Engineer: How does a nanobody grip a surface that mixes greasy side chains, exposed backbone and charged groups? That is the problem posed by this HTH cro/C1-type domain-containing protein from Blastopirellula marina.

Target: MRVRGEFLRLLREQQGWTQDQLADHAGYSDRLIRKAEAGGALHPDTIEVLADALSTETAPIFPEDLVTSPAAAVRSFVEAYRKKERQLVANFHTHLDDNVECFVAGDPEQIPFAGIWKTVDGFDSFWGSFFQLFSRPSKELYTPTVVTDGLTCIAIGQEQVELKDANQMTQSWVTIMFKFERGKIVKIDDFFDTAATAQIIREMRAKRQTPKSPET

Starting nanobody: QVQLQESGGGLVQAGGSLRLTCALSERSSDIFELGWFRQPPGKEREFVASLWASNGIAHYTDSVKGRFTISRDNAENTLYLQMNSLKTEDTAVYYCAAVLIDSSGGKLTFDYWGQGTQVTVSS

Analyst: It has to cover the nonpolar parts while finding partners for the polar groups it buries. All structures and outcomes here are computed, not measured. Numbering runs sequentially along each chain rather than by an antibody scheme, and mutations are always in the binder.

Engineer: Is it true that I to L at position 101, in CDR3, would leave binding unaffected?

Analyst: Yes, essentially, in the prediction. These equally sized side chains both rest against target Q132. The starting design remains the running best.

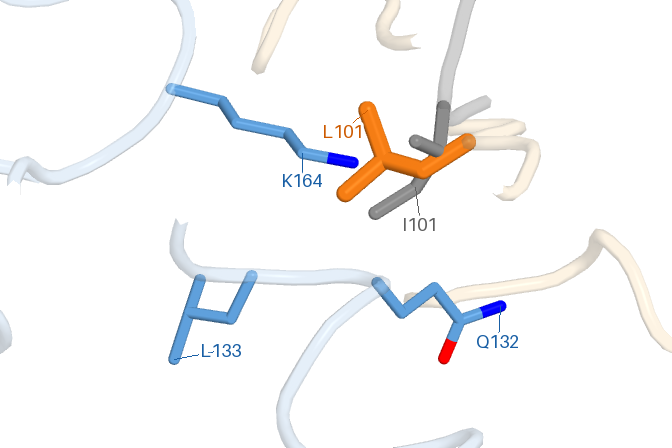
I to L at position 101 near target Q132, L133 and K164, with the old side chain gray, the new orange and target residues blue. Throughout, dashed lines are the polar contacts of just the one model drawn; the discussion ignores those that don't recur across predictions.

Engineer: Is the mutant with I to V at position 57 and V to I at position 99 a stronger or weaker binder?

Analyst: Stronger, as modelled, so it becomes the running best. In CDR2, the shorter V57 keeps target E109 but loses P108. In CDR3, I99 still only grazes the target. These contacts don't explain the gain or show which mutation supplies it.

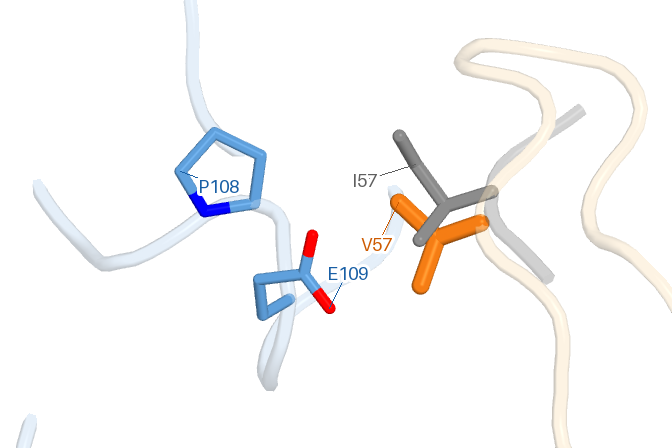
I to V at position 57, beside target P108 and E109.

Engineer: Would L to G at position 108, in CDR3, be a step backward?

Analyst: No, a predicted step forward, and it is kept. Leucine lies against target D165, M204 and R208, while glycine hardly makes contact. Elsewhere, the binder's Y60 backbone gains a hydrogen bond to target Q209. Less bulk or more flexibility may let the loop settle better.

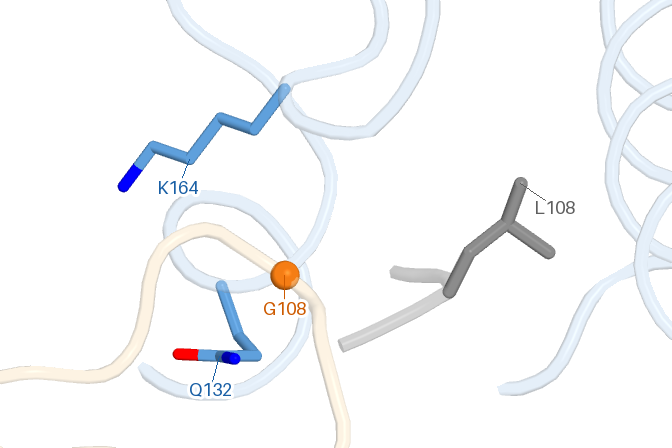
L to G at position 108 near target Q132 and K164, with the old binder overlaid on the new pose.

Engineer: Would W to E at position 52, with F to Y at position 110, change binding?

Analyst: Yes, it is computed to be far weaker. In CDR2, tryptophan spans target Q110, P112, I201 and R205. Glutamate forms a salt bridge with R205 but otherwise keeps only P112, and the binder shifts. In CDR3, Y110 still meets target R208. Lost nonpolar coverage is a plausible cause, though neither mutation is isolated.

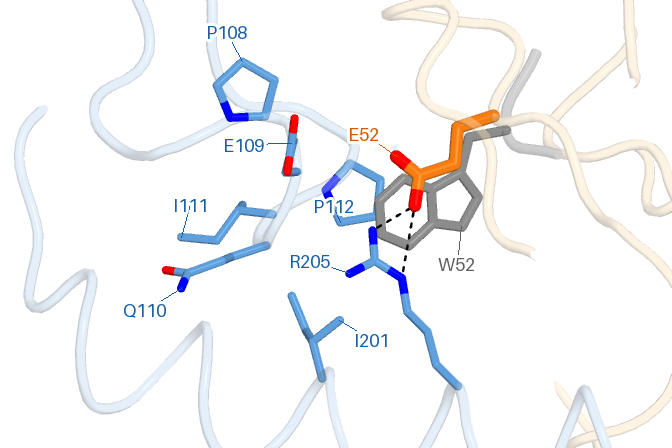
W to E at position 52, among target P112, I201 and R205.

Engineer: Will F to L at position 32, in CDR1, let the binder engage more strongly?

Analyst: No, much less strongly in the model. Leucine retains target S129, Q132 and L133 but loses P112. The patch seems to need the ring's reach as well as its greasiness.

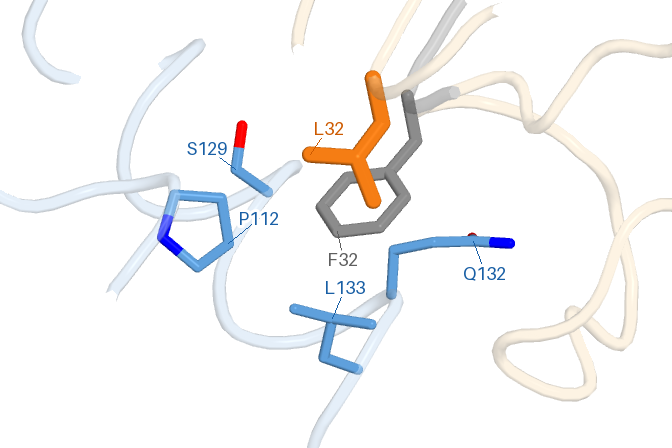
F to L at position 32, by target P112, S129, Q132 and L133.

Engineer: Any binding benefit from S to L at position 54, in CDR2?

Analyst: None, it's a predicted liability. Both residues touch target W117, but leucine has no hydroxyl to hydrogen-bond to the target's P112 backbone, which probably explains the loss.

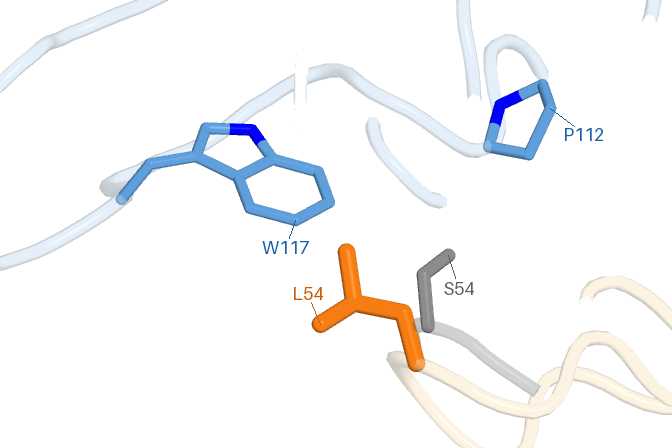
S to L at position 54, beside target P112 and W117.

Engineer: Is it true that G to S at position 108 would leave binding unaffected?

Analyst: No, predicted binding drops. Serine adds hydrogen bonds to target D165 and R208, but the binder moves, losing contact with target S129 and W117. Since glycine also beats leucine, even a small side chain may disturb this loop.

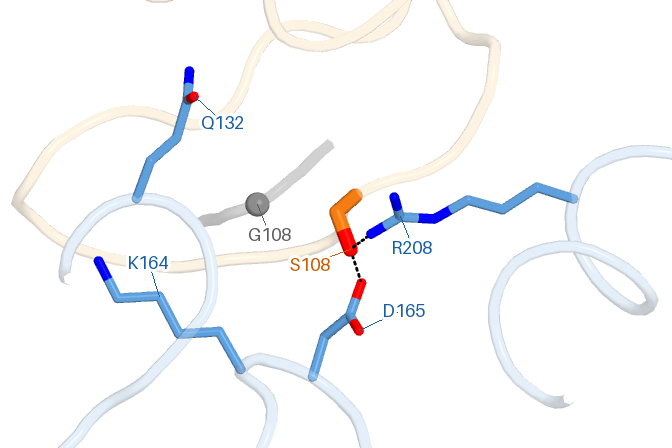
G to S at position 108, near target D165 and R208.

Engineer: Is the mutant with W to F at position 52 and D to W at position 102 stronger or weaker?

Analyst: Far weaker, as computed. The smaller ring loses target Q110 and I201. In CDR3, D102's salt bridge to target R86 disappears, and tryptophan finds no stable partner. The binder shifts, and either mutation could be responsible.

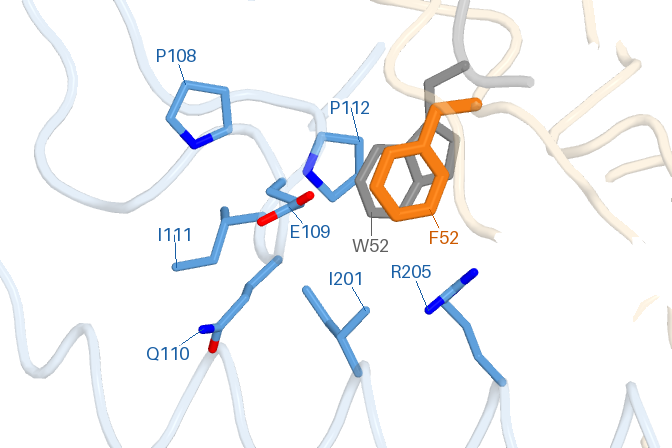
W to F at position 52, among target Q110, P112, I201 and R205.

Engineer: Would H to N at position 59, with L to I at position 100, be a step backward?

Analyst: Yes, modelled binding worsens sharply. In CDR2, asparagine touches target R205 without histidine's hydrogen bond. CDR3 position 100 loses its faint contact with target Q132, and the pose changes. The missing bond may matter, but so may isoleucine's branching near the backbone.

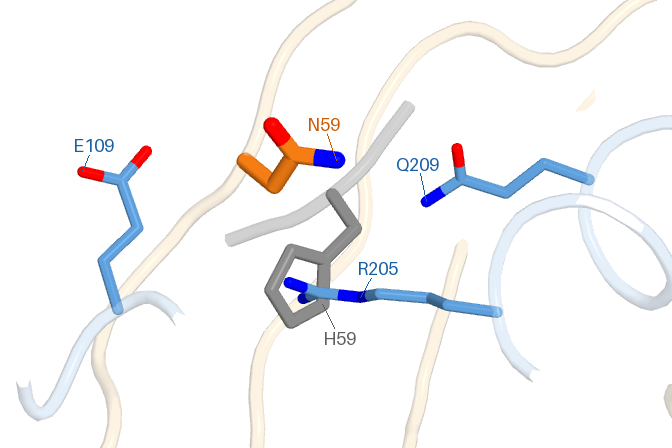
H to N at position 59, near target E109, R205 and Q209.

Engineer: Would I to L at position 101, with K to P at position 107, make any difference to binding?

Analyst: Essentially none is predicted, so the running best stays. In CDR3, proline nestles against target L133, L163 and K164, where lysine makes little contact. However, L101 loses target R86 and the binder's W52 loses target R205, so gains and losses may cancel.

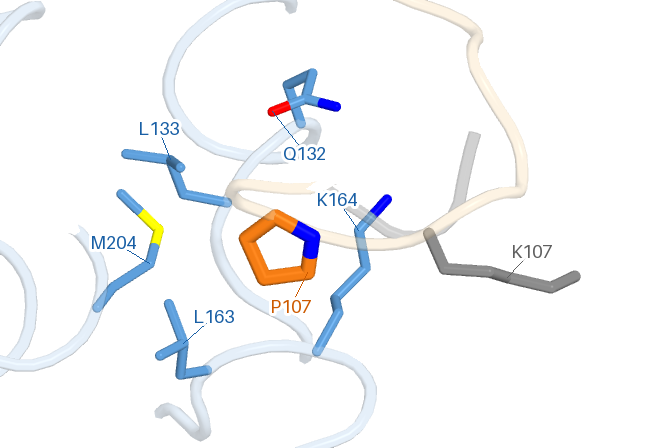
K to P at position 107 near target L133, L163 and K164, with the old binder overlaid on the new pose.

Engineer: Will F to S at position 32 let the binder engage more strongly?

Analyst: No, far less strongly, by prediction. Serine only brushes target Q132 and R208, giving up the ring's hold on P112, S129 and L133, and the binder shifts. As with leucine, lost coverage is the likely reason.

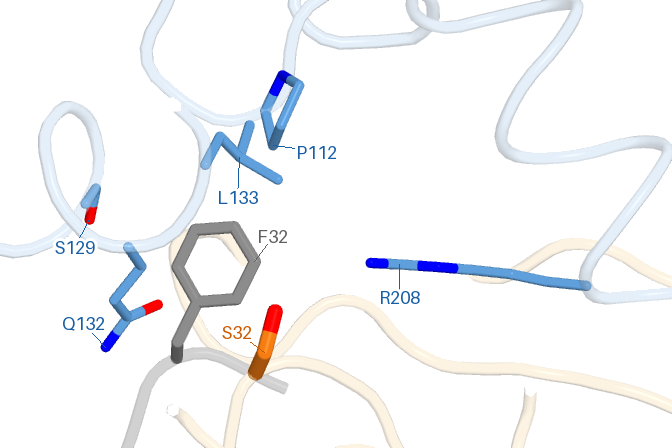
F to S at position 32, by target P112, Q132, L133 and R208.

Engineer: Any benefit from N to K at position 55, in CDR2?

Analyst: None, the model makes it a liability. Asparagine hydrogen-bonds to the target backbone at P108. The longer lysine bonds to the backbone at I116 instead, and the binder's W52 slips off target R205. Length apparently matters for holding the pose.

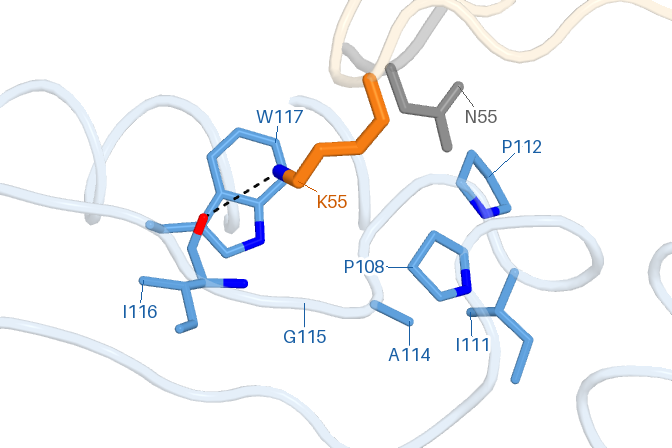
N to K at position 55, near target P108 and I116.

Engineer: Is it true that K to A at position 107 would leave binding unaffected?

Analyst: No, predicted binding rises, making this the running best. Unlike lysine, alanine tucks against target L133, L163 and K164, and forms a backbone-to-backbone hydrogen bond with K164. The binder's S103 and G105 also gain bonds to K164. Proline fits here too, but lacks a backbone NH, which may be alanine's advantage.

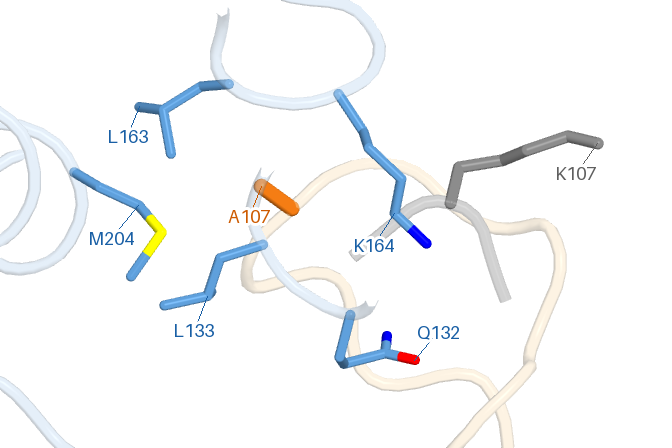
K to A at position 107 near target L133, L163 and K164, with the old binder overlaid on the new pose.

Engineer: Is the mutant with I to P at position 101 and A to K at position 107 stronger or weaker?

Analyst: Much weaker, as modelled. Lysine forfeits alanine's packing and backbone bond, proline trades target G128 for Q132, and the binder moves. Restoring lysine probably accounts for some of the loss, and proline's rigidity may add to it.

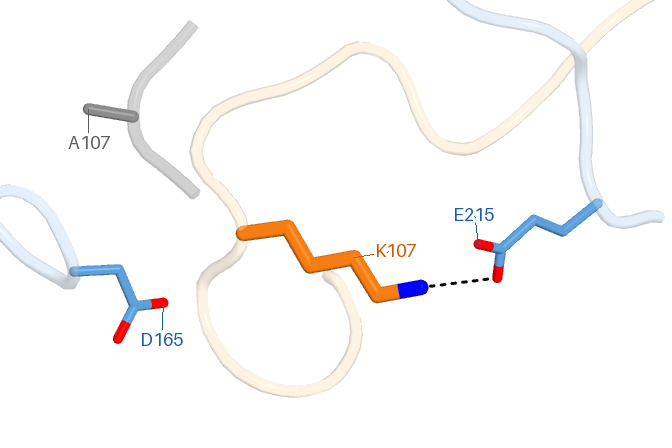
A to K at position 107 near target D165 and E215, with the old binder overlaid on the new pose.

Engineer: Would G to S at position 106, with F to L at position 110, be a step backward?

Analyst: Yes, a large predicted one. Glycine skims target K164 and D165, and phenylalanine lies against target R208. Neither CDR3 replacement holds a contact, and the pose changes. Aromatic rings pair well with arginine, but lost loop flexibility could also be the cause.

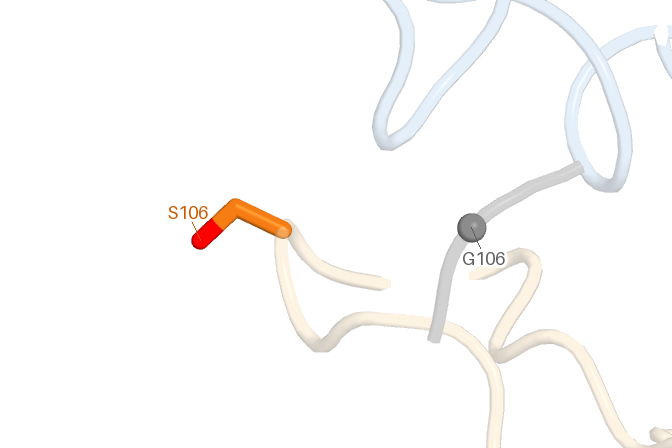
G to S at position 106, with the old binder overlaid on the new pose and no target residue close enough to draw.

Engineer: Would E to W at position 33, in CDR1, change binding?

Analyst: Yes, it is expected to be far weaker. Glutamate forms a salt bridge with target R208, which bulky, neutral tryptophan cannot do. The mutant has no reliable modelled placement, so that explanation is tentative.

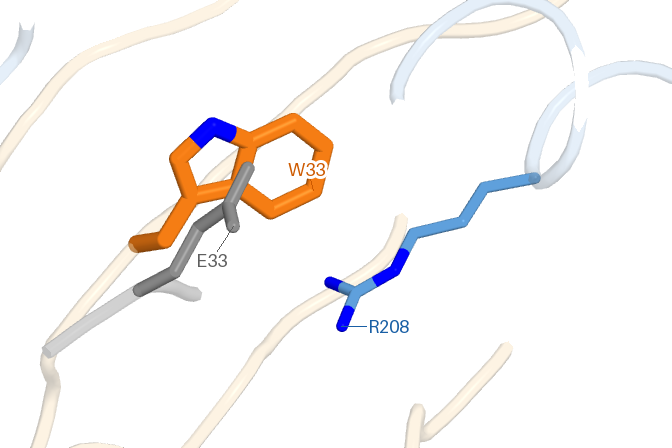
E to W at position 33, beside target R208.

Engineer: Will F to L at position 32, with A to G at position 107, let the binder engage more strongly?

Analyst: No, far less strongly in the prediction. The ring by target P112 and the methyl by target L163 are both removed, but the pose is too uncertain to read new contacts. L32 is already costly alone, so glycine's share is unknown.

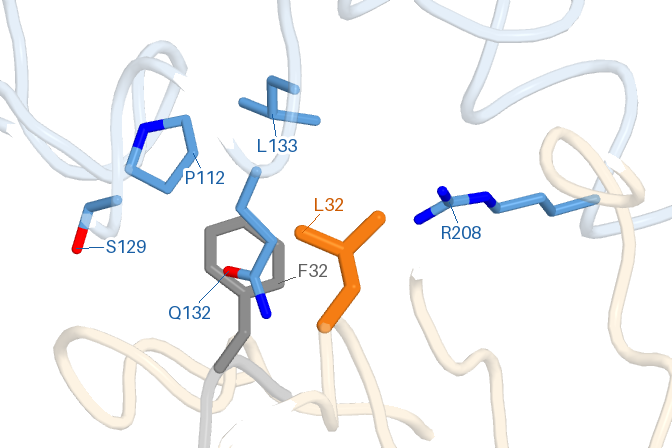
F to L at position 32, by target P112, Q132, L133 and R208.

Engineer: Which design comes out best?

Analyst: The one carrying V57, I99, A107 and G108. It has a confidently modelled interface and is predicted to bind far better than the start.

Final nanobody: QVQLQESGGGLVQAGGSLRLTCALSERSSDIFELGWFRQPPGKEREFVASLWASNGVAHYTDSVKGRFTISRDNAENTLYLQMNSLKTEDTAVYYCAAILIDSSGGAGTFDYWGQGTQVTVSS

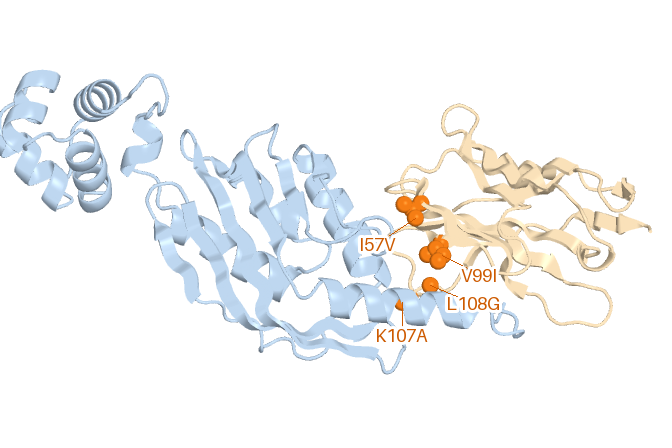
The final complex, with the target pale blue, the binder pale orange and side chains that differ from the start as orange spheres.

Engineer: So what does this target want from a binder?

Analyst: The predictions favor an aromatic F32 across target P112 and L133, an acidic E33 facing target R208, and short polar S54 and N55 bonding to target backbone. In CDR3, they favor a small A107 against target L163 and K164, followed by glycine at 108.

Paired mutations give less certain support for a broad W52 over target P112 and I201, a hydrogen-bonding H59 at target R205, an acidic D102 at target R86 and a ring at position 110 against target R208.

Avoid shrinking the aromatics, replacing the short polar residues with long ones, or crowding the CDR3 turn. An added hydrogen bond or salt bridge need not improve predicted binding when other contacts are lost with it.